# A nanobody against an Archaeoglobus ClpX-type ZB domain-containing protein

The starting design was a nanobody that laid all three of its CDR loops on the target, a ClpX-type ZB domain-containing protein from Archaeoglobus. All structures and binding outcomes described here were computed, not measured.

Target sequence: MVKISEIDAKSMWDNTKQDLPAHQRILSEIVFSNAGSHKVCWICGNEKDIFLISSVMDNGKQMQAILCENCLMIQENTGLRVVESEKIE

Starting nanobody: QVQLVETGGGLVQAGGSLRLSCATSGFTVRGIPMGWYRQAPGKERELVASIVGRDITVYADSVKGRFTISRDNAKNTISLEMNSLKPDDTAVYYCNIVLLFKPNPSNWGQGTQVTVSS

Modelled complex:
């Protein structure tokens, strides 16, 4: 487990966003704007049952993100390669 | 297991309209980021519309103002209403989940062909 206060989610996003497909980057920016925070699921904006995940991109680069449990399950079932996940408390 | 079935494609004259439907199973679409992708002959598959949460929608510039993505949580479906169709919209259309870190998911349905004649 990792505490939400220990996560610099803004820096994590800033370091990651240019590596994302443009459509996904635009979508996640809208999600963060609506939530007023980067400490939310990067895909749907849920702030409950969220996980800090590490994933490997097709180019071998390891990236981190925040996903809620539901989005994590769906992302894994449709091809996201997660090498580590930790619940955020 | 996630399964995706696209329907509603067909042949239509330029300026016409079509409504595509995507039946999903293996998960609930409510609150899940979903998108419509298309692939024209000789081109890579591209995301053209996405829906996240209740009211958040994002569109590629090429379809903005003409296409509308929607979700029906009761039927567990997503739809794409396409208006003012152009020959350049000719493609196979697919629905899928919007993936983090990848432009394309690995699990696809058969898609539905949309052909727009001039």
């Amino acid at each position: 487990m990792v505490k939400i206060s220990e996560i610099d989610a803004k820096s994590m996003w800033d370091n990651t966003k240019q590596d994302l497909p443009a459509h996904q980057r635009i979508l996640s920016e809208i999600v963060f704007s609506n939530a007023g925070s980067h400490k939310v699921c990067w895909i749907c904006g849920n702030e409950k049952d969220i996980f800090l995940i590490s994933s490997v991109m097709d180019n071998g680069k390891q990236m981190q993100a925040i996903l809620c449990e539901n989005c994590l399950m769906i992302q894994e079932n449709t091809g996201l390669r997660v090498v580590e996940s930790e619940k955020i408390e | 297991q996630v399964q995706l079935v696209e329907t509603g494609g067909g042949l239509v004259q330029a300026g016409g309209s079509l409504r595509l439907s995507c039946a999903t199973s293996g998960f609930t679409v409510r609150g899940i980021p979903m998108g419509w992708y298309r692939q024209a002959p000789g081109k890579e598959r591209e995301l053209v519309a996405s829906i996240v949460g209740r009211d958040i929608t994002v569109y590629a510039d090429s379809v903005k103002g003409r296409f509308t993505i929607s979700r029906d949580n009761a039927k567990n479906t997503i739809s794409l209403e396409m208006n003012s169709l152009k020959p350049d919209d000719t493609a196979v259309y697919y629905c899928n989940i919007v993936l983090l870190f990848k432009p394309n998911p690995s699990n696809w349905g058969q898609g539905t062909q949309v052909t727009v004649s001039s």

Numbering runs sequentially along each chain, without an antibody scheme. CDR1 rested on target I43 and I74, and CDR2 on the helix bearing target L27 and I30. CDR3 made backbone hydrogen bonds to target Q75 and set binder F101 among target residues including L20, M57 and M63. Each candidate was compared with the parent sequence, the best design up to that point.

## CDR2 beside the target helix

The first candidate combined V58I in CDR2 with N96D in CDR3, and predicted affinity was essentially unchanged. V58 had rested on target L27, whereas isoleucine only grazed target I26. Position 96 had no steady partner in either form, and hydrogen bonds from binder K102 and S106 to the target backbone were lost. Neither replacement was kept.

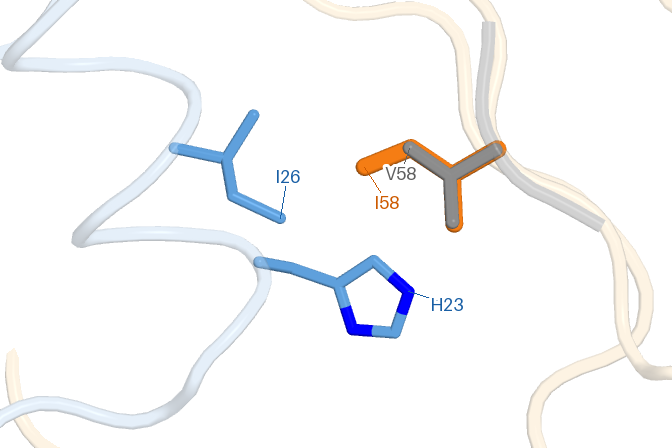
V58I near target H23 and I26, with the old binder laid onto the new pose, the old side chain gray, the new one orange and target residues blue. In every panel, a dashed line is a polar contact in that particular model; the text goes by what most predictions agree on, which may be fewer bonds.

S50R in CDR2 was disfavored by the calculation and dropped. The small serine had lain just within reach of target H23 and L27. Arginine may have been too bulky there, but the candidate had no reliable pose from which to judge.

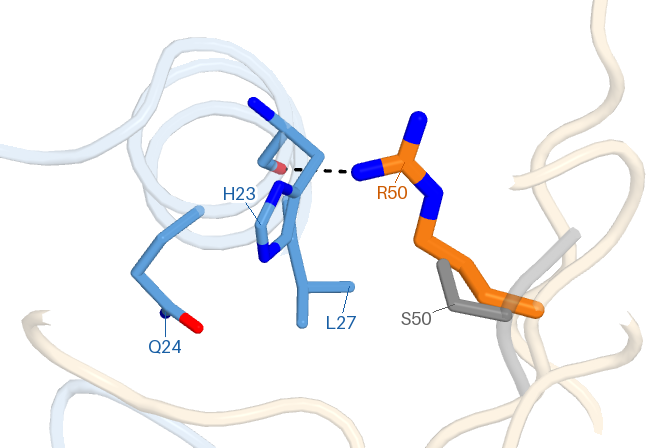
S50R beside target H23, Q24 and L27.

## Target H23, the methionine patch and N34

With G35D in CDR1 and F101L in CDR3, predicted affinity increased greatly, and this candidate became the parent sequence. Glycine had made no lasting contact, but aspartate lay against target H23 and hydrogen-bonded to it, a natural pairing of carboxylate and imidazole. L101 covered less of the target than phenylalanine had, keeping M57 and M63 and adding L80, all suitable partners for an aliphatic side chain. Binder S50 also gained a hydrogen bond to target H23. This comparison could not divide the credit between the replacements.

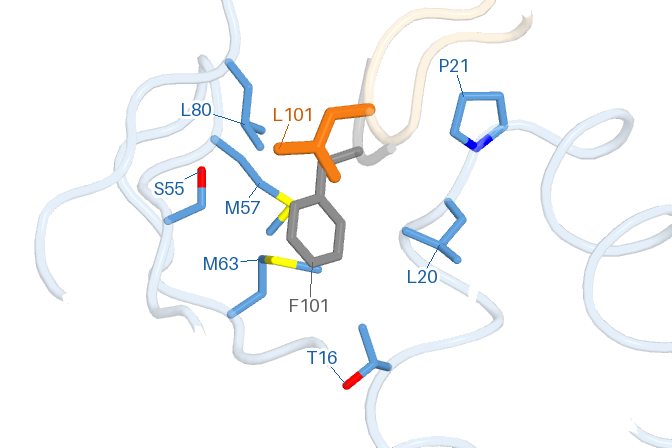
F101L among target T16, L20, M57, M63 and L80.

R54S in CDR2 made the nanobody less likely to bind, by the model, and was discarded. Arginine had brushed target N34, while the shorter serine found no steady partner. So faint a contact offered only a partial explanation.

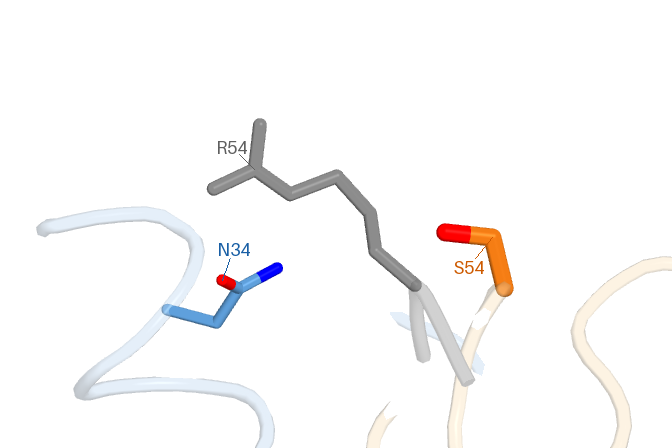
R54S near target N34.

The CDR3 pair L99V and L101M was predicted to bind much more weakly. L99 had skimmed target Q24, Q75 and T78, and valine settled on T78. M101 kept target M63 and gained L20 and a backbone hydrogen bond to Q24, but gave up M57 and L80. Binder V98 and L100 also lost packing, suggesting a less well seated loop. The parent sequence stood.

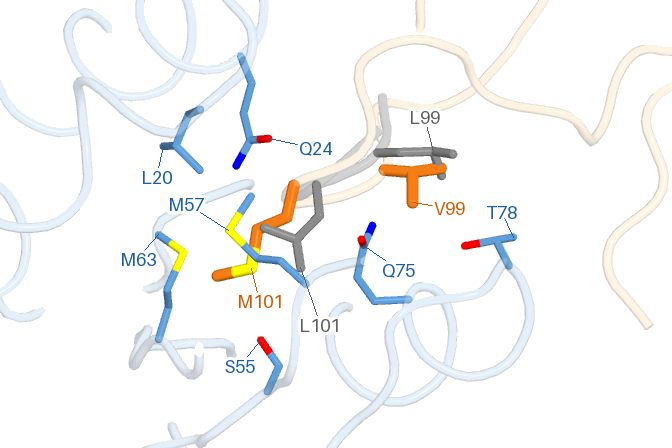
L101M and L99V with target L20, Q24, M57, M63, Q75 and T78.

I56T in CDR2 was favored by the calculation and carried forward. Isoleucine had leaned on target I30 and N34. Threonine preserved the I30 contact and hydrogen-bonded to N34, while binder V52 regained an earlier contact with target L27. A side chain with both a methyl and a hydroxyl plausibly suited this boundary between nonpolar and polar surface.

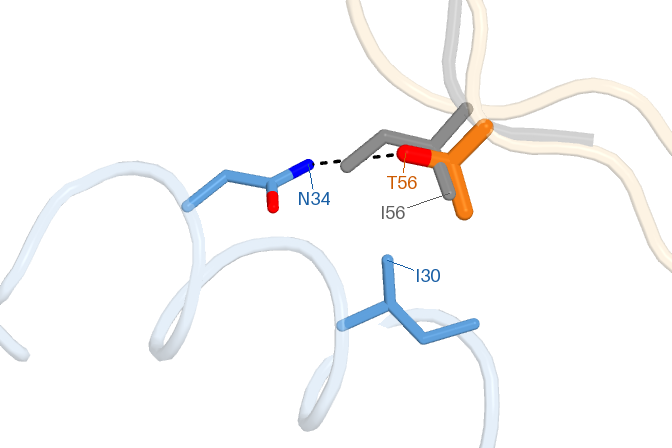
I56T against target I30 and N34.

After D35S in CDR1, predicted affinity decreased sharply, so aspartate stayed. Serine kept neither the hydrogen bond nor the packing with target H23. The pose shifted, and despite new contacts elsewhere, binder S50 and T56 lost their hydrogen bonds to target H23 and N34, respectively. This single replacement suggested that D35 helped hold the whole nanobody in register.

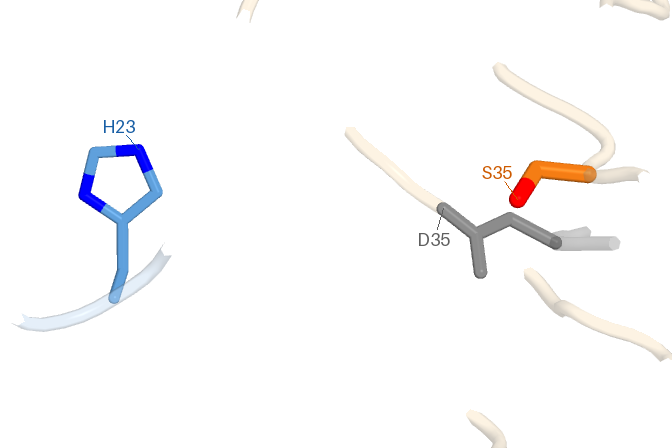
D35S near target H23.

## The CDR1 edge and the hydrophobic center

G31L in CDR1 together with L101M was strongly disfavored and set aside. Position 31 remained peripheral, with glycine grazing target I43 and C44 and leucine only C44. M101 held target M57 and M63 but again missed L80, and binder V98 lost target H23. Flexible methionine may have fitted less snugly than leucine, although its effect was not isolated.

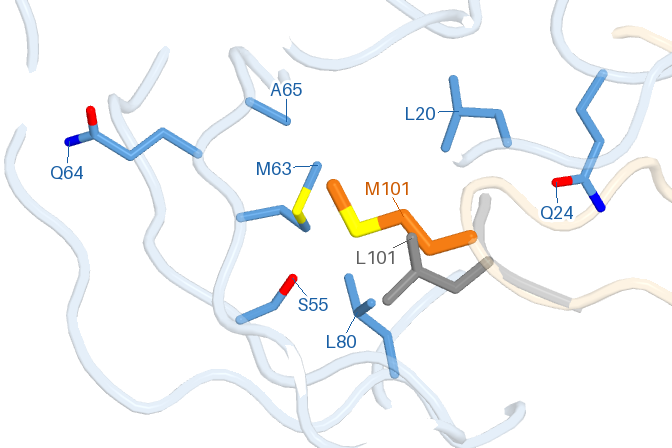
L101M amid target L20, Q24, S55, M63, A65 and L80.

A candidate carrying I32R in CDR1 and L99G in CDR3 was far less likely to bind, by the model, and was not retained. Isoleucine's packing against target I74 gave way to glancing arginine contacts with target N70, C71 and I74. Glycine lost leucine's light touch on target T78, as binder V2 and I97 also left that residue. Charge on a nonpolar surface or a looser CDR3 could each have contributed.

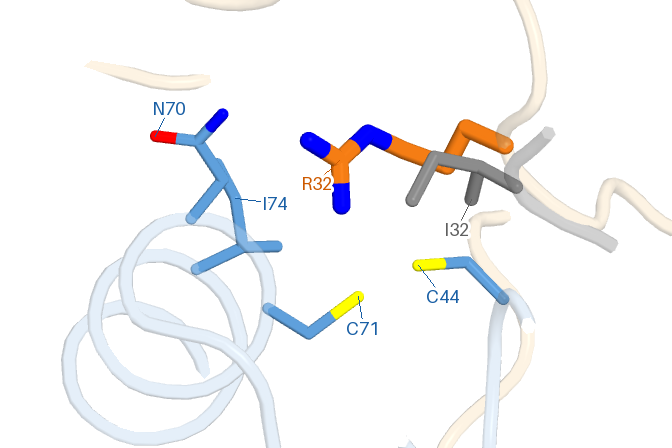
I32R beside target C44, N70, C71 and I74.

V52P in CDR2 and V98Y in CDR3 greatly decreased predicted affinity and were rejected. V52 had covered target L27 and I30, while V98 had fitted against target H23, Q24 and L27 with its backbone bonded to Q75. No dependable pose emerged, so backbone strain from proline and crowding by tyrosine remained conjectures.

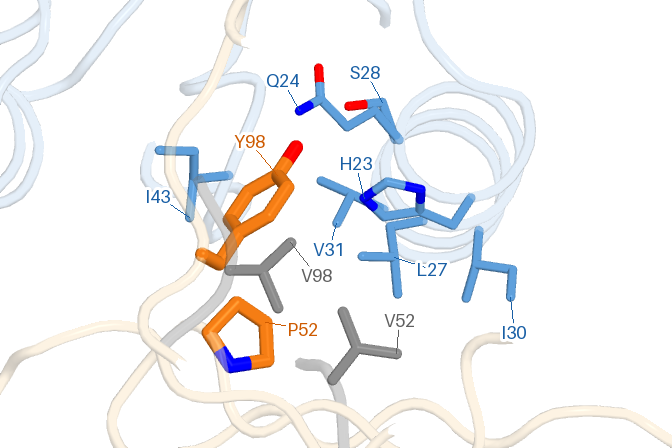
V98Y and V52P with target H23, Q24, L27, I30 and I43.

The calculation strongly disfavored T56R in CDR2 combined with I97V in CDR3, and neither was kept. Arginine reproduced threonine's packing with target I30 and hydrogen bond to N34. The shorter residue at 97 moved from target T78 to I74, and binder L100 lost target I43. These modest changes did not readily explain so large a penalty.

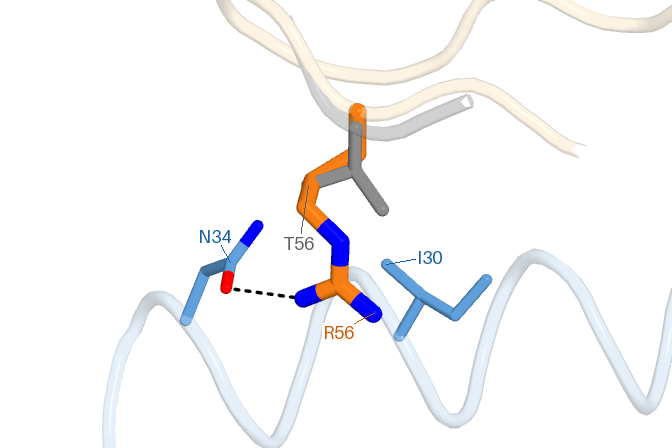
T56R against target I30 and N34.

With S50V in CDR2 and P103G in CDR3, the nanobody was predicted to bind far more weakly, leaving the parent sequence in place. Valine exchanged serine's hydrogen bond to target H23 for packing against L27. Binder D35 also lost target H23, which bonded to framework Y37 instead. Glycine gave up proline's contact with target P21 and merely brushed D58. Either the rearranged polar network or a more flexible loop might have been responsible.

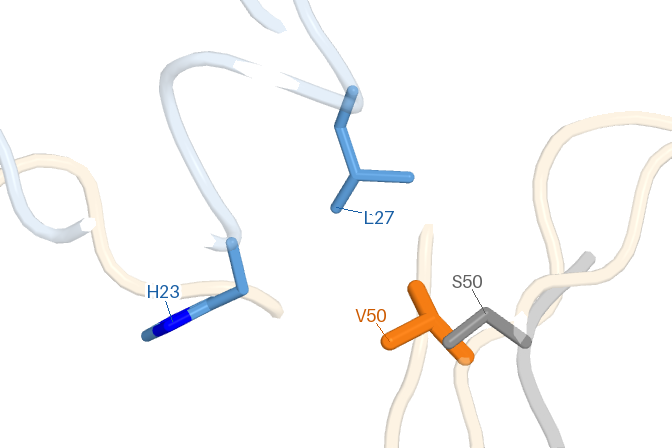
S50V near target H23 and L27.

L101V alone made binding much less likely, by the model, and leucine was retained. Valine still met target M57 and L80 but no longer reached M63. The patch apparently needed leucine's length and shape as well as its hydrophobicity.

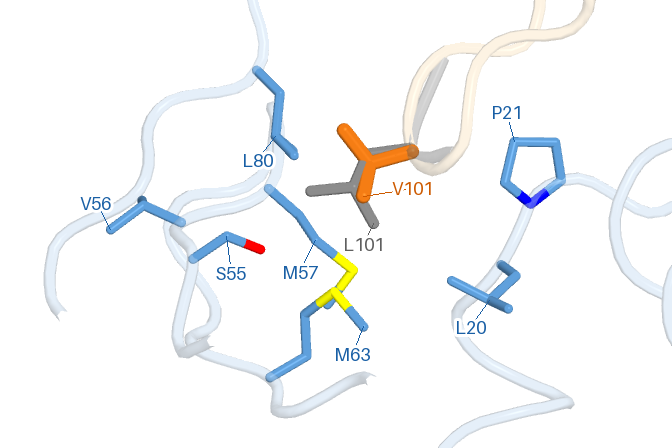
L101V among target L20, S55, M57, M63 and L80.

## The target C44 loop and the CDR3 tip

G31R in CDR1 with V58S in CDR2 left predicted affinity about level, and the pair was not adopted. Arginine packed against target C44, which glycine had only skimmed, while serine lost valine's faint contact with target I30. Binder L47 and S50 both let go of target H23, so gains and losses may have canceled.

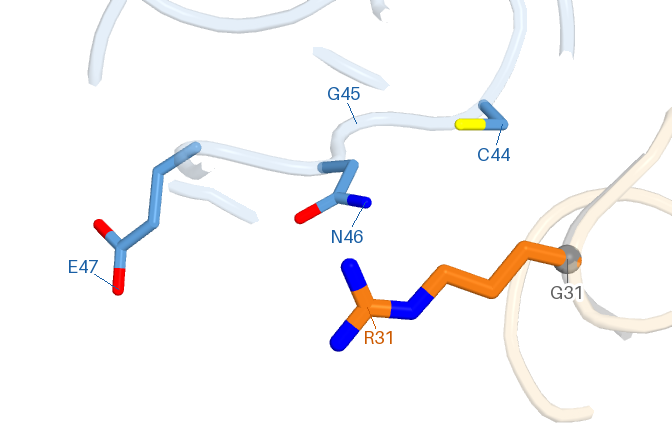
G31R beside target C44, G45, N46 and E47.

The reversion T56I, joined to K102V in CDR3, was heavily disfavored and discarded. Isoleucine still touched target I30 and N34 but lacked the hydroxyl that had bonded to N34. Valine traded lysine's salt bridge with target D58 for packing against G79 and L80. The earlier advantage of T56 suggested that the reversion bore some of the cost, and the lost charge pair may have added to it.

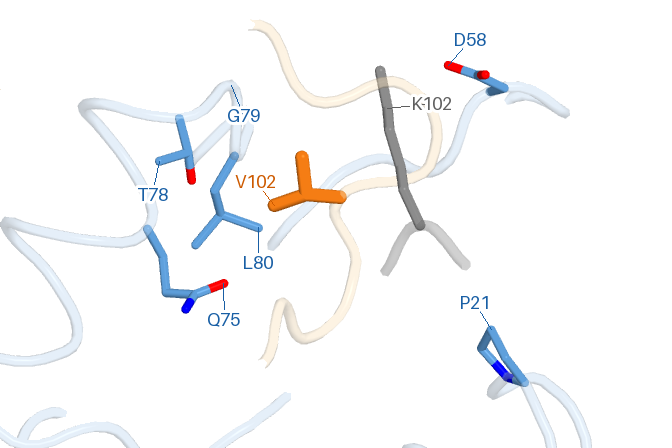
K102V with target P21, D58, T78, G79 and L80.

For L100M and L101M in CDR3, predicted affinity decreased steeply, and both leucines stayed. M100 kept target I43 and the backbone bond to Q75, left L80, and spread onto Q24, W42, A65 and L67. M101 exchanged target M57 for L20, and binder V98 lost target H23. Wider contact evidently did not ensure a better fit.

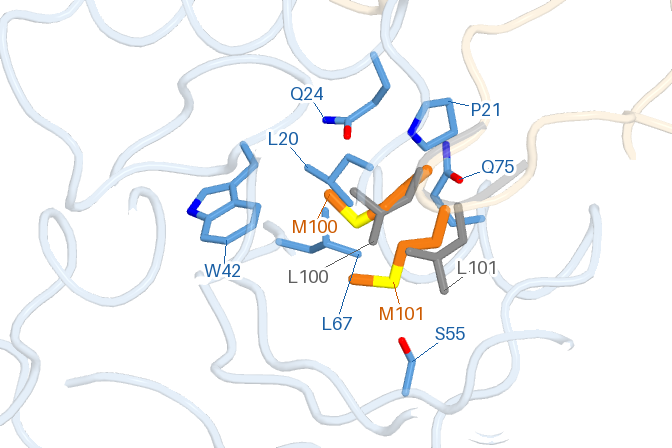
L100M and L101M among target L20, Q24, W42, L67 and Q75.

The CDR1 pair G31R and I32V was predicted to bind more tightly and became the parent sequence. Arginine again firmed up the contact with target C44, and valine preserved isoleucine's packing against I74. Binder T28 gained a backbone hydrogen bond to target N70, while binder S50 lost its bond to target H23. Since G31R had brought no net gain alongside V58S, the smaller residue at 32 may have helped CDR1 settle, but neither replacement was tested alone.

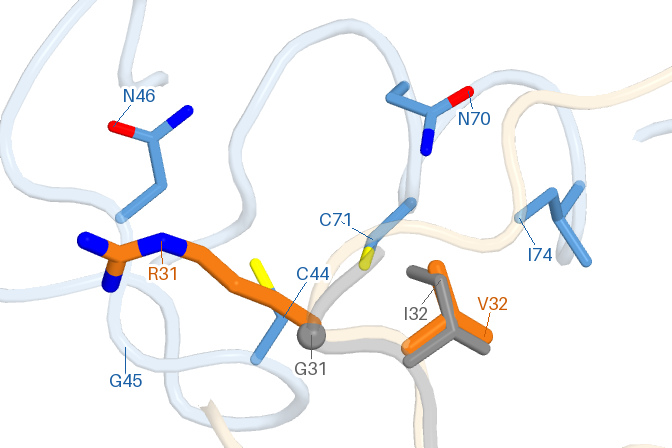
I32V and G31R with target C44, N46, N70, C71 and I74.

R31N and D35N, both in CDR1, were strongly disfavored by the calculation and not carried forward. N31 only grazed target C44, where arginine had packed. N35 kept a hydrogen bond to target H23 but lost the packing, and binder V98 withdrew from target H23 and Q24. As with D35S, removal of the carboxylate was a plausible cause, though R31N may have shared the cost.

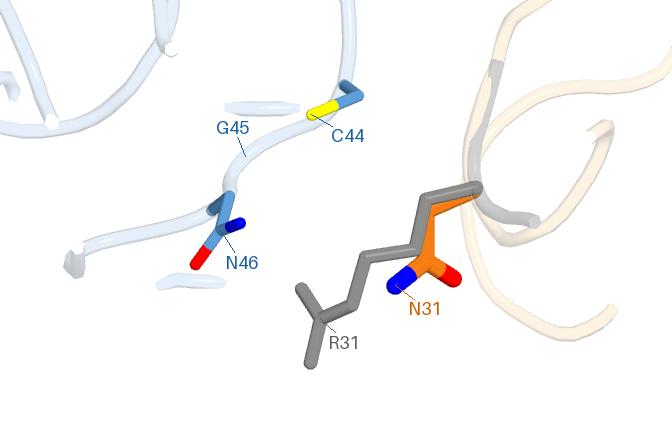
R31N near target C44, G45 and N46.

## The interface as a whole

The best design carried G31R, I32V, G35D, I56T and F101L. It had a confidently modelled interface and was predicted to bind much more tightly than the starting nanobody.

Final sequence: QVQLVETGGGLVQAGGSLRLSCATSGFTVRRVPMDWYRQAPGKERELVASIVGRDTTVYADSVKGRFTISRDNAKNTISLEMNSLKPDDTAVYYCNIVLLLKPNPSNWGQGTQVTVSS

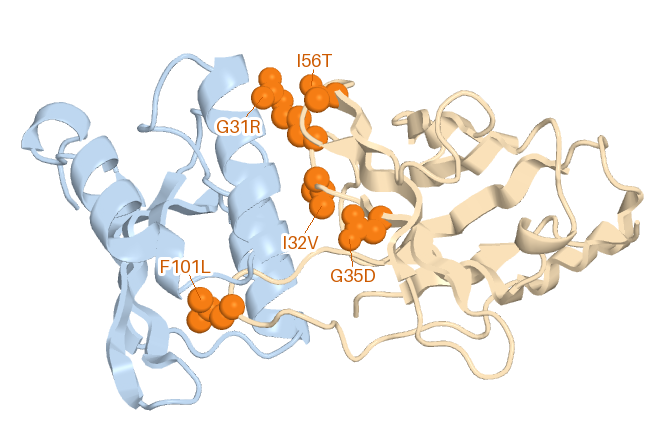
The final complex, with the target pale blue, the binder pale orange and side chains that differ from the start as orange spheres.

The predictions favored a closely fitted aliphatic center. Binder V98 and L100 bonded through their backbones to target Q75, and L101 spanned target M57, M63 and L80. Around them, binder V52 covered target L27 and I30, binder I97 met target T78, and binder F27 and V32 shared target I74.

Among polar contacts, the clearest preferences were for aspartate at 35, facing target H23, and threonine at 56, facing target I30 and N34. A small serine at 50 and arginine at 54 were also preferred to the alternatives tried. Support for arginine at 31, and for lysine at 102 opposite target D58, came only from paired replacements.

The calculations argued against serine at 35 or 54, arginine at 50 and valine at 101. With less certainty about the individual causes, they also disfavored methionine at 100 or 101, glycine at 99 or 103, arginine at 32, proline at 52 and tyrosine at 98.